Mutations at the interface between a nanobody and CutA

The binding site on CutA, a bacterial divalent-cation tolerance protein, posed a problem of mixed chemistry. Its helices, strands and loops presented acidic and basic side chains alongside aromatic rings and exposed backbone, so a binder had to cover nonpolar surface while replacing the hydrogen bonds that polar groups otherwise make with water. The binder was a 121-residue nanobody. No design was made or assayed, and all structures and binding effects were computed.

Target sequence: MTDLVLVLSTAASAEEGLGIGRRLVEERLAACVSVVPSARSVYLWEGELQEADEALLMIKTRRDRYPDLARRIQELHSYSVPEIVAVSIDSGAPAYVDWVRQTVAPGGGEPSL

Starting nanobody: EVQLLESGGGLVQPGGSLRLSCAASGFTFSSFGMSWVRQAPGKGPEWVSGINRNGDLAYYADSVKGRFTISRDNSKNTLYLQMNSLRAEDTAVYYCAKEGQRGRSHSLLYRGQGTLVTVSS

A model of the two together, with the target as the first chain:
Amino acid sequence: MTDLVLVLSTAASAEEGLGIGRRLVEERLAACVSVVPSARSVYLWEGELQEADEALLMIKTRRDRYPDLARRIQELHSYSVPEIVAVSIDSGAPAYVDWVRQTVAPGGGEPSL
Amino acid sequence: EVQLLESGGGLVQPGGSLRLSCAASGFTFSSFGMSWVRQAPGKGPEWVSGINRNGDLAYYADSVKGRFTISRDNSKNTLYLQMNSLRAEDTAVYYCAKEGQRGRSHSLLYRGQGTLVTVSS
């Protein structure tokens, strides 16, 4: 079991997704963001079936940064209720896992306990 | 009730510039993303640009990238569109729109009366 999470979010476009991803990486809230430019989303909104073309963000970070990451995605996102969900990363290649841990900044501006 | 009032349109020569404004009321402006949508005569609506609630991330249609700049001033509840290097194909009524809760298709539900921009020799 790693201390990493994969955070999934959707954006209105690949451009928005890349914009969000760049900011999360620049701000050291995430080590890596992959943007899948074409996702077809189907959902109900106010009782109506909706279909939309979106971009999917796959965000790799430490679990302890998720609260700050999610708040920042909310601020950056064009949607007022964006999809933001986290999935635990059970295992990964040790060098990659270590790289993610070292790349993401400590939370709250204080050293990790 | 949401109220949006666009202004700053007019007649301009190709290559010229205009700055559009949108005064917002009836909602907490700083809690929502905003966008500009335009509609040329005889055409459907075209999304032009969007900006997040804090104003620190902006997005543009390919047709306007590098020429238009969206911005907002949350202390004045105002959205802006700086339009440079204007072309005849930019002629349209420009609307500001409040972004919806989820999905861009909902953002067109809340827009103002629009301001006409005409680019002509």

Residues were numbered sequentially along each chain, without an antibody numbering scheme. Each candidate added one binder mutation to the current lead, initially the starting nanobody.

The first candidate carried N52D in CDR2, where the asparagine hydrogen-bonded to the backbone of target E75 and rested against L76. Introduced into the binder, it compromised predicted affinity. No reliable pose emerged, but aspartate cannot donate the amide's hydrogen bond and may have been repelled by E75.

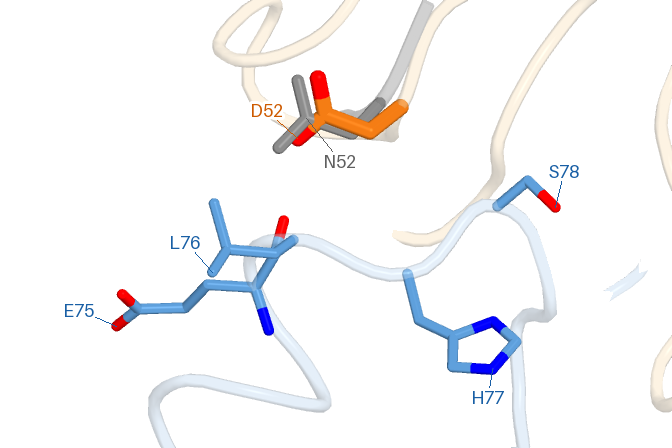
N52D is shown with the old side chain in gray, the new one in orange, and target E75, L76, H77 and S78 in blue. Only one of the repeated predictions is pictured each time, with dashes for its possible hydrogen bonds; the text counts only contacts that most of the models share.

R53L replaced the neighboring CDR2 arginine, which hydrogen-bonded to the backbone of target Q74. The variant's predicted affinity decreased. Its placement was uncertain, although a leucine side chain could not have supplied that bond.

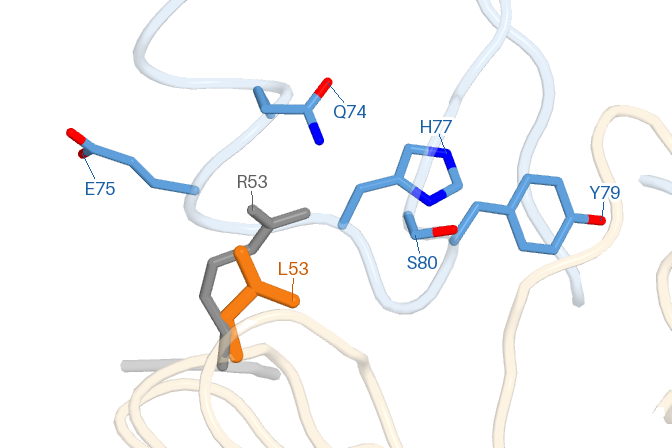
R53L is shown with target Q74, E75 and Y79.

R53S put a small polar residue in place of the same arginine and its bond to target Q74. Computed affinity fell relative to the current lead. The new contacts could not be assigned; serine can donate a hydrogen bond but may have lacked the reach.

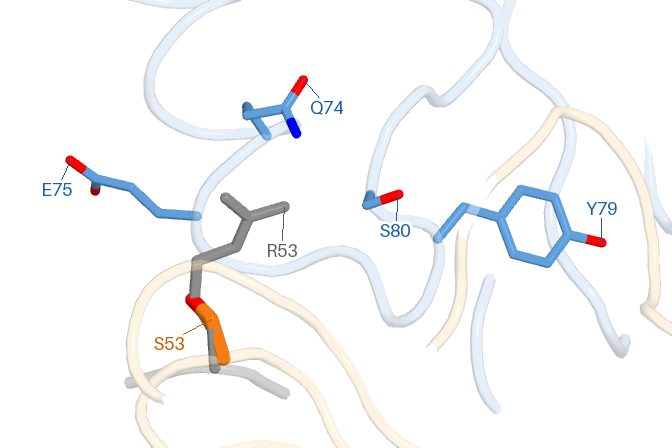
R53S is shown with target Q74, E75, Y79 and S80.

R102F altered a CDR3 arginine that lay against target Y43 and Y79 and formed salt bridges with E54 and E83. It was predicted to be a setback. The binding geometry was unresolved, but loss of the charge pairing was a plausible cause.

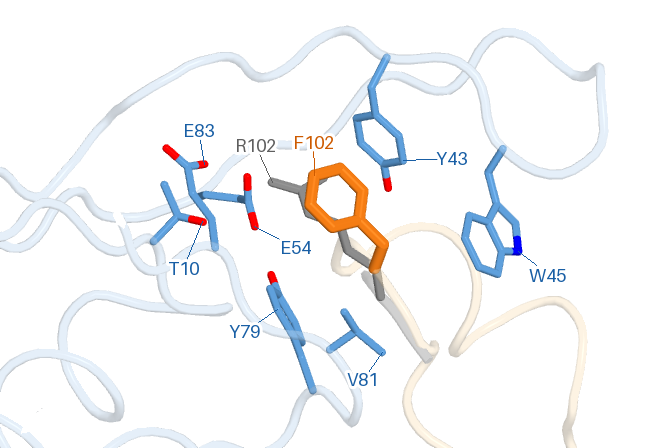
R102F is shown with target Y43, E54, Y79 and E83.

Y59K replaced a CDR2 tyrosine that touched and hydrogen-bonded to target E16. The resulting binder was expected to grip less firmly than the current lead. Lysine might have seemed suited to an acidic neighbor, and there was no dependable structure to explain the result.

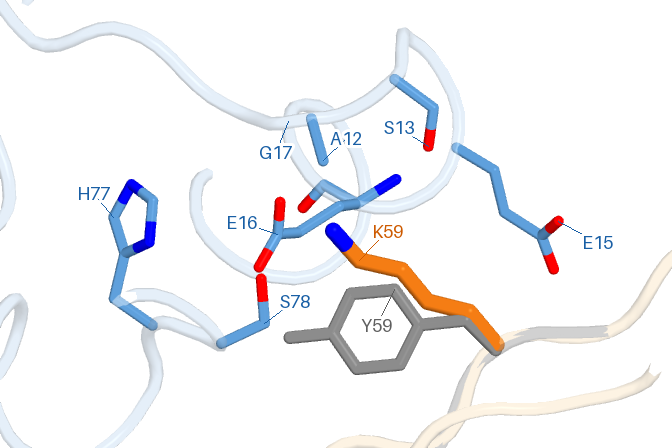
Y59K is laid onto the earlier design's pose, near target S13, E15 and E16.

G103I added a branched side chain to a CDR3 glycine that only grazed target Y43 and Y79. The mutation compromised modelled affinity. The variant could not be placed with confidence; isoleucine may have crowded the site or restricted the loop's backbone.

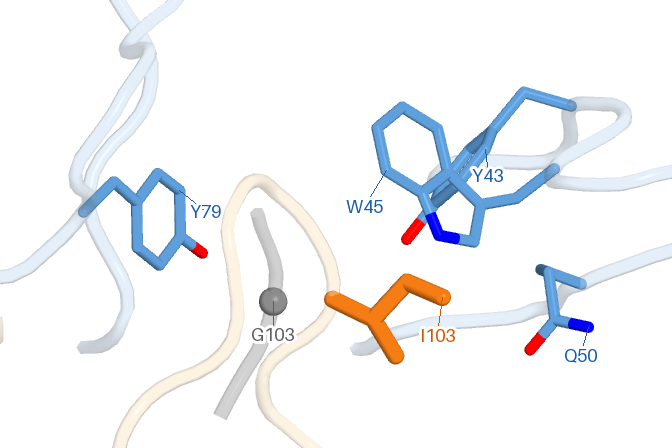
G103I is shown with target Y43, W45, Q50 and Y79.

R53W exchanged the arginine bonded to the backbone of target Q74 for a large aromatic residue. Predicted affinity decreased, and the pose was uncertain. Together with the leucine and serine results, this suggested that the position favored a long, flexible, positively charged hydrogen-bond donor.

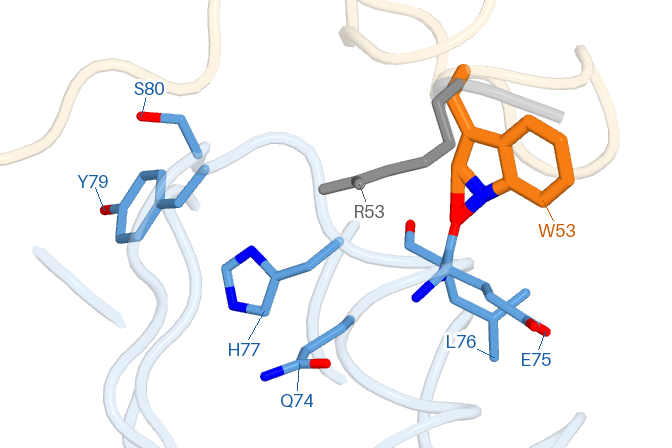
R53W is shown with target Q74, E75 and Y79.

Q101P changed a CDR3 glutamine that leaned on target W45 and made backbone-to-backbone hydrogen bonds with S80 and V81. Predicted affinity rose, and this candidate became the current lead. Proline kept those interactions and added packing against target V81, while binder R53 gained contact with target E75. The ring probably supplied nonpolar surface and steadied the loop in a suitable shape.

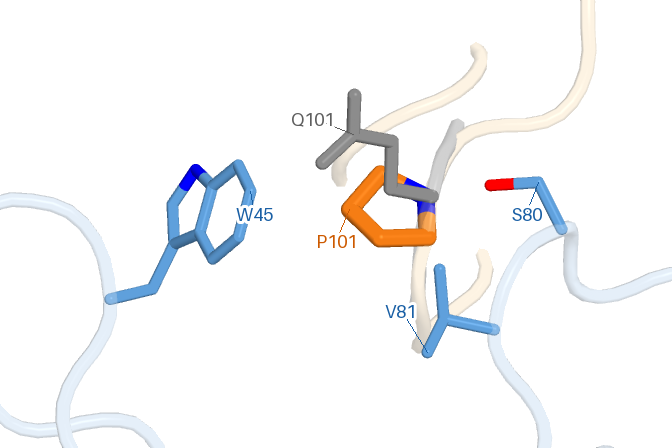
Q101P is shown with target W45, S80 and V81.

On that background, R104N shortened a CDR3 arginine that contacted target A12. The prediction was a large setback. Asparagine made a hydrogen bond through its backbone to target Y43, but binder H106 lost its contact with target W45. The cost may therefore have involved a shift of the loop as well as the missing A12 contact.

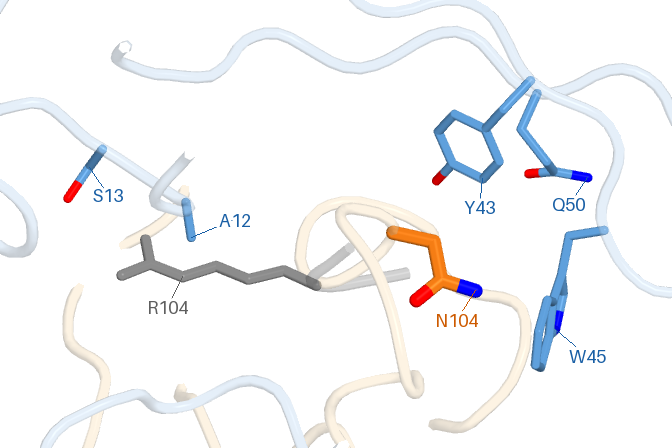
R104N is shown with target A12, Y43 and W45.

N52W enlarged the asparagine that sat against target E75 and L76 and bonded to the E75 backbone. It yielded a binder predicted to grip far less firmly than the current lead. No trustworthy pose was obtained, but the indole was plausibly too bulky for a position so near the target's backbone.

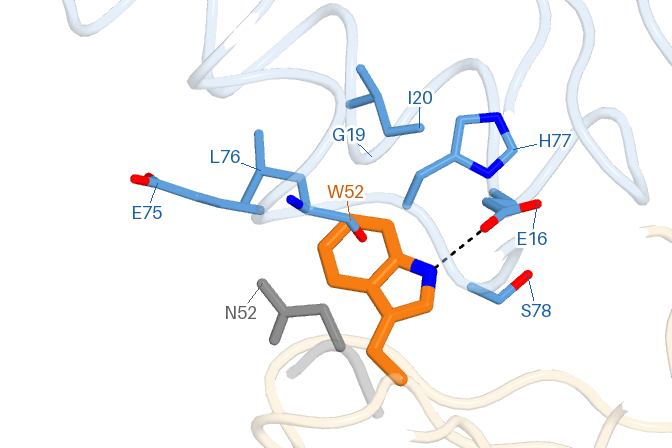
N52W is shown with target I20, E75 and L76.

Y59E replaced the tyrosine that touched target E16 and, in the current lead, hydrogen-bonded to both E16 and the L76 backbone. Introduced into the binder, it improved predicted affinity and was carried forward with Q101P. Glutamate hydrogen-bonded to target S13 and lay against E15 despite their like charges. Binder N52 moved its hydrogen bond from the backbone of target E75 to that of L76. The binder's backbone also gained a bond from R102 to target Y43 and lost one from D56 to target R23. The S13 bond or these adjustments may have helped, whereas simple charge matching explained neither this result nor that of Y59K.

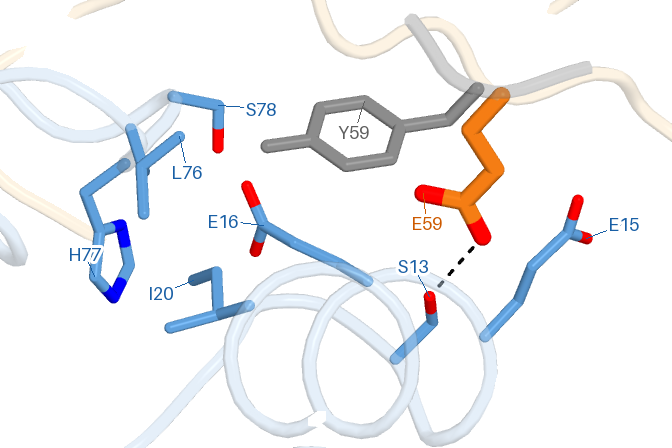
Y59E is shown with target S13, E15, E16 and L76.

G103T placed threonine at the glycine that lightly brushed target Y43 and Y79. The variant's computed affinity decreased. Threonine hydrogen-bonded to target Y43 and contacted both it and target A52, but binder G100 lost its hydrogen bonds to target S80, and binder P101 its packing against target V81. As with isoleucine, a branched side chain seemed to disturb a loop shape that glycine allowed.

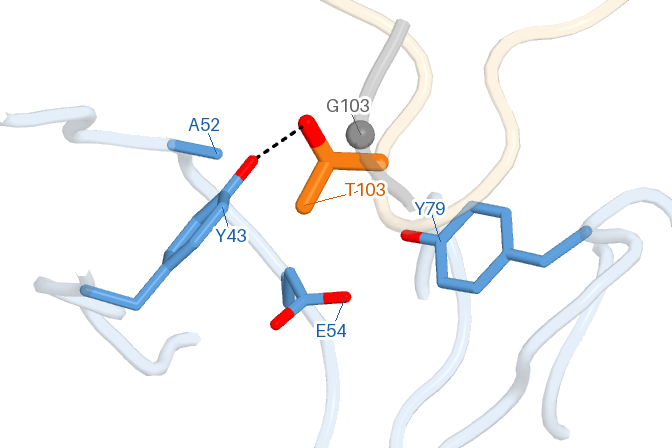
G103T is shown with target Y43, A52, E54 and Y79.

N52R substituted the asparagine that now touched target L76 and bonded to its backbone. Predicted affinity fell sharply relative to the current lead. The arginine's contacts remained uncertain, but the aspartate, tryptophan and arginine results together pointed to a preference for a compact, neutral side chain.

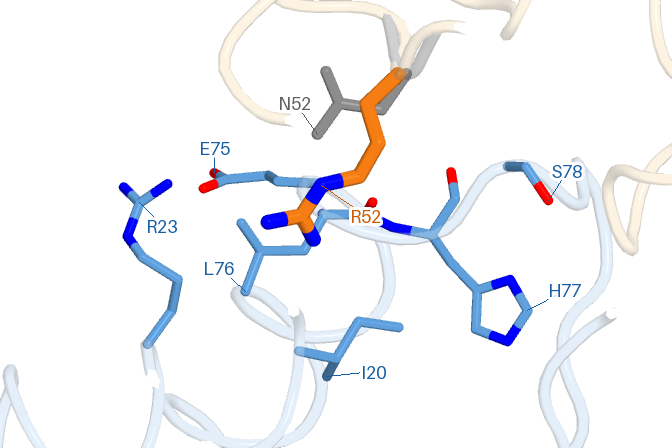
N52R is laid onto the earlier design's pose, near target R23, E75 and L76.

R102Y removed the arginine that paired with target E54 and E83, lay against Y43 and Y79, and hydrogen-bonded to T10 and, through its own backbone, to Y43. It was predicted to be a major setback. Tyrosine hydrogen-bonded to target T10 and E54 and contacted Y43, W45 and Y79, and binder D56 regained its backbone bond to target R23. These contacts apparently could not offset the loss of the salt bridges and of the bonds from binder G100 to target S80.

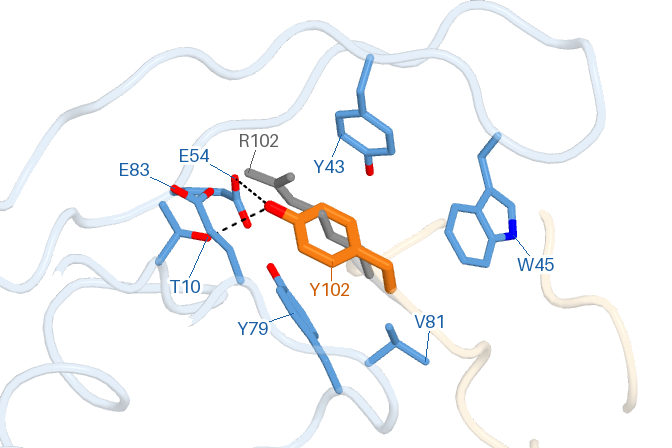
R102Y is shown with target T10, Y43, W45, E54, Y79 and E83.

R102F was then tried with Q101P and Y59E present, replacing the same arginine amid the target's tyrosines and glutamates. This binder was expected to grip far less firmly than the current lead. Phenylalanine settled against target W45 and V81 instead. Binder D56 again recovered its backbone bond to target R23, while binder G100 lost a hydrogen bond to target S80. Both aromatic substitutions implied that ring packing was a poor substitute for positive charge here.

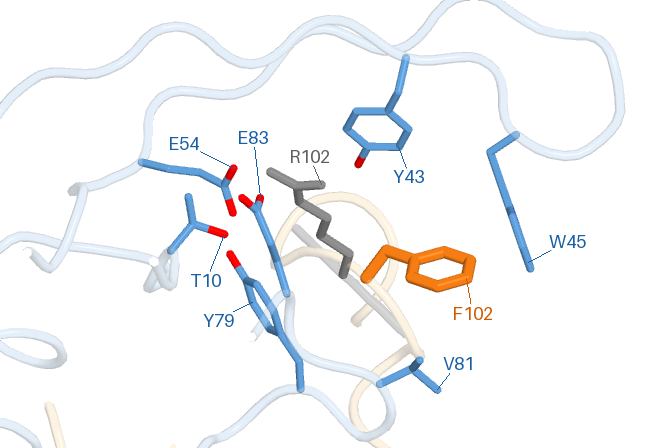
R102F is shown with target W45, E54, V81 and E83.

D56E lengthened a CDR2 aspartate that formed salt bridges with target R23 and R72. The mutation improved predicted affinity and was retained. Glutamate kept the bridges, contacted target L76 and restored the backbone bond to R23, while binder N52 regained its bond to the target E75 backbone. The extra methylene probably eased the fit enough to outweigh the nearby like charges of target E27 and E75.

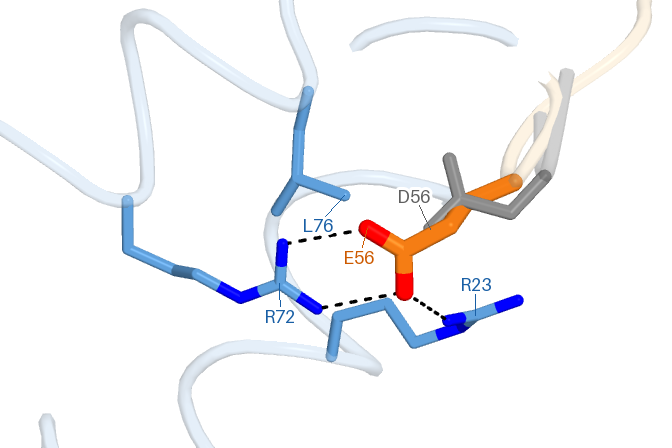
D56E is shown with target R23, R72 and L76.

The best design overall combined Q101P, Y59E and D56E. It ranked far above the starting nanobody in the predictions, although its interface was modelled with only moderate confidence.

Final nanobody: EVQLLESGGGLVQPGGSLRLSCAASGFTFSSFGMSWVRQAPGKGPEWVSGINRNGELAEYADSVKGRFTISRDNSKNTLYLQMNSLRAEDTAVYYCAKEGPRGRSHSLLYRGQGTLVTVSS

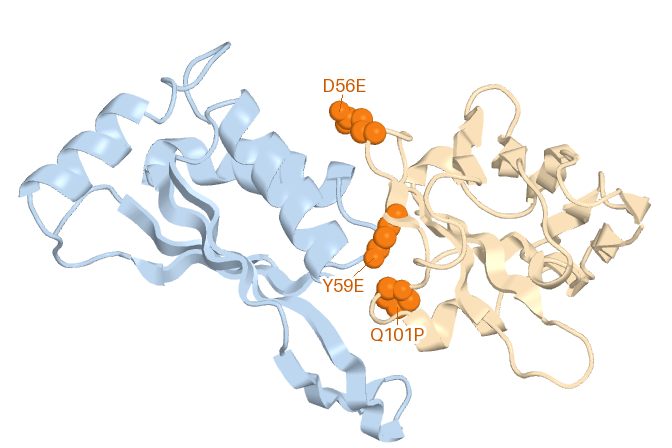
The final complex is shown with the target in pale blue, the binder in pale orange, and side chains that differ from the start as orange spheres.

In the binder's CDR3, the predictions favored arginine at 102, pairing with target E54 and E83 while lying against Y43 and Y79, and proline at 101, against target W45 and V81. They also favored keeping glycine at 103 and arginine at 104, apparently to preserve the contacts of binder G100 with target S80 and of binder H106 with target W45. In CDR2, they favored asparagine at 52 and arginine at 53 for hydrogen bonding to the target's backbone, glutamate at 56 for target R23 and R72, and glutamate at 59 for target S13. Binder F32, L57 and K65 also made contacts but were never varied.

The predictions disfavored aromatic residues at binder position 102, branched side chains at 103, asparagine at 104, bulk or charge at 52, uncharged replacements at 53 and lysine at 59. Across CDR3, they favored added contacts only where the loop's existing interactions with the target survived.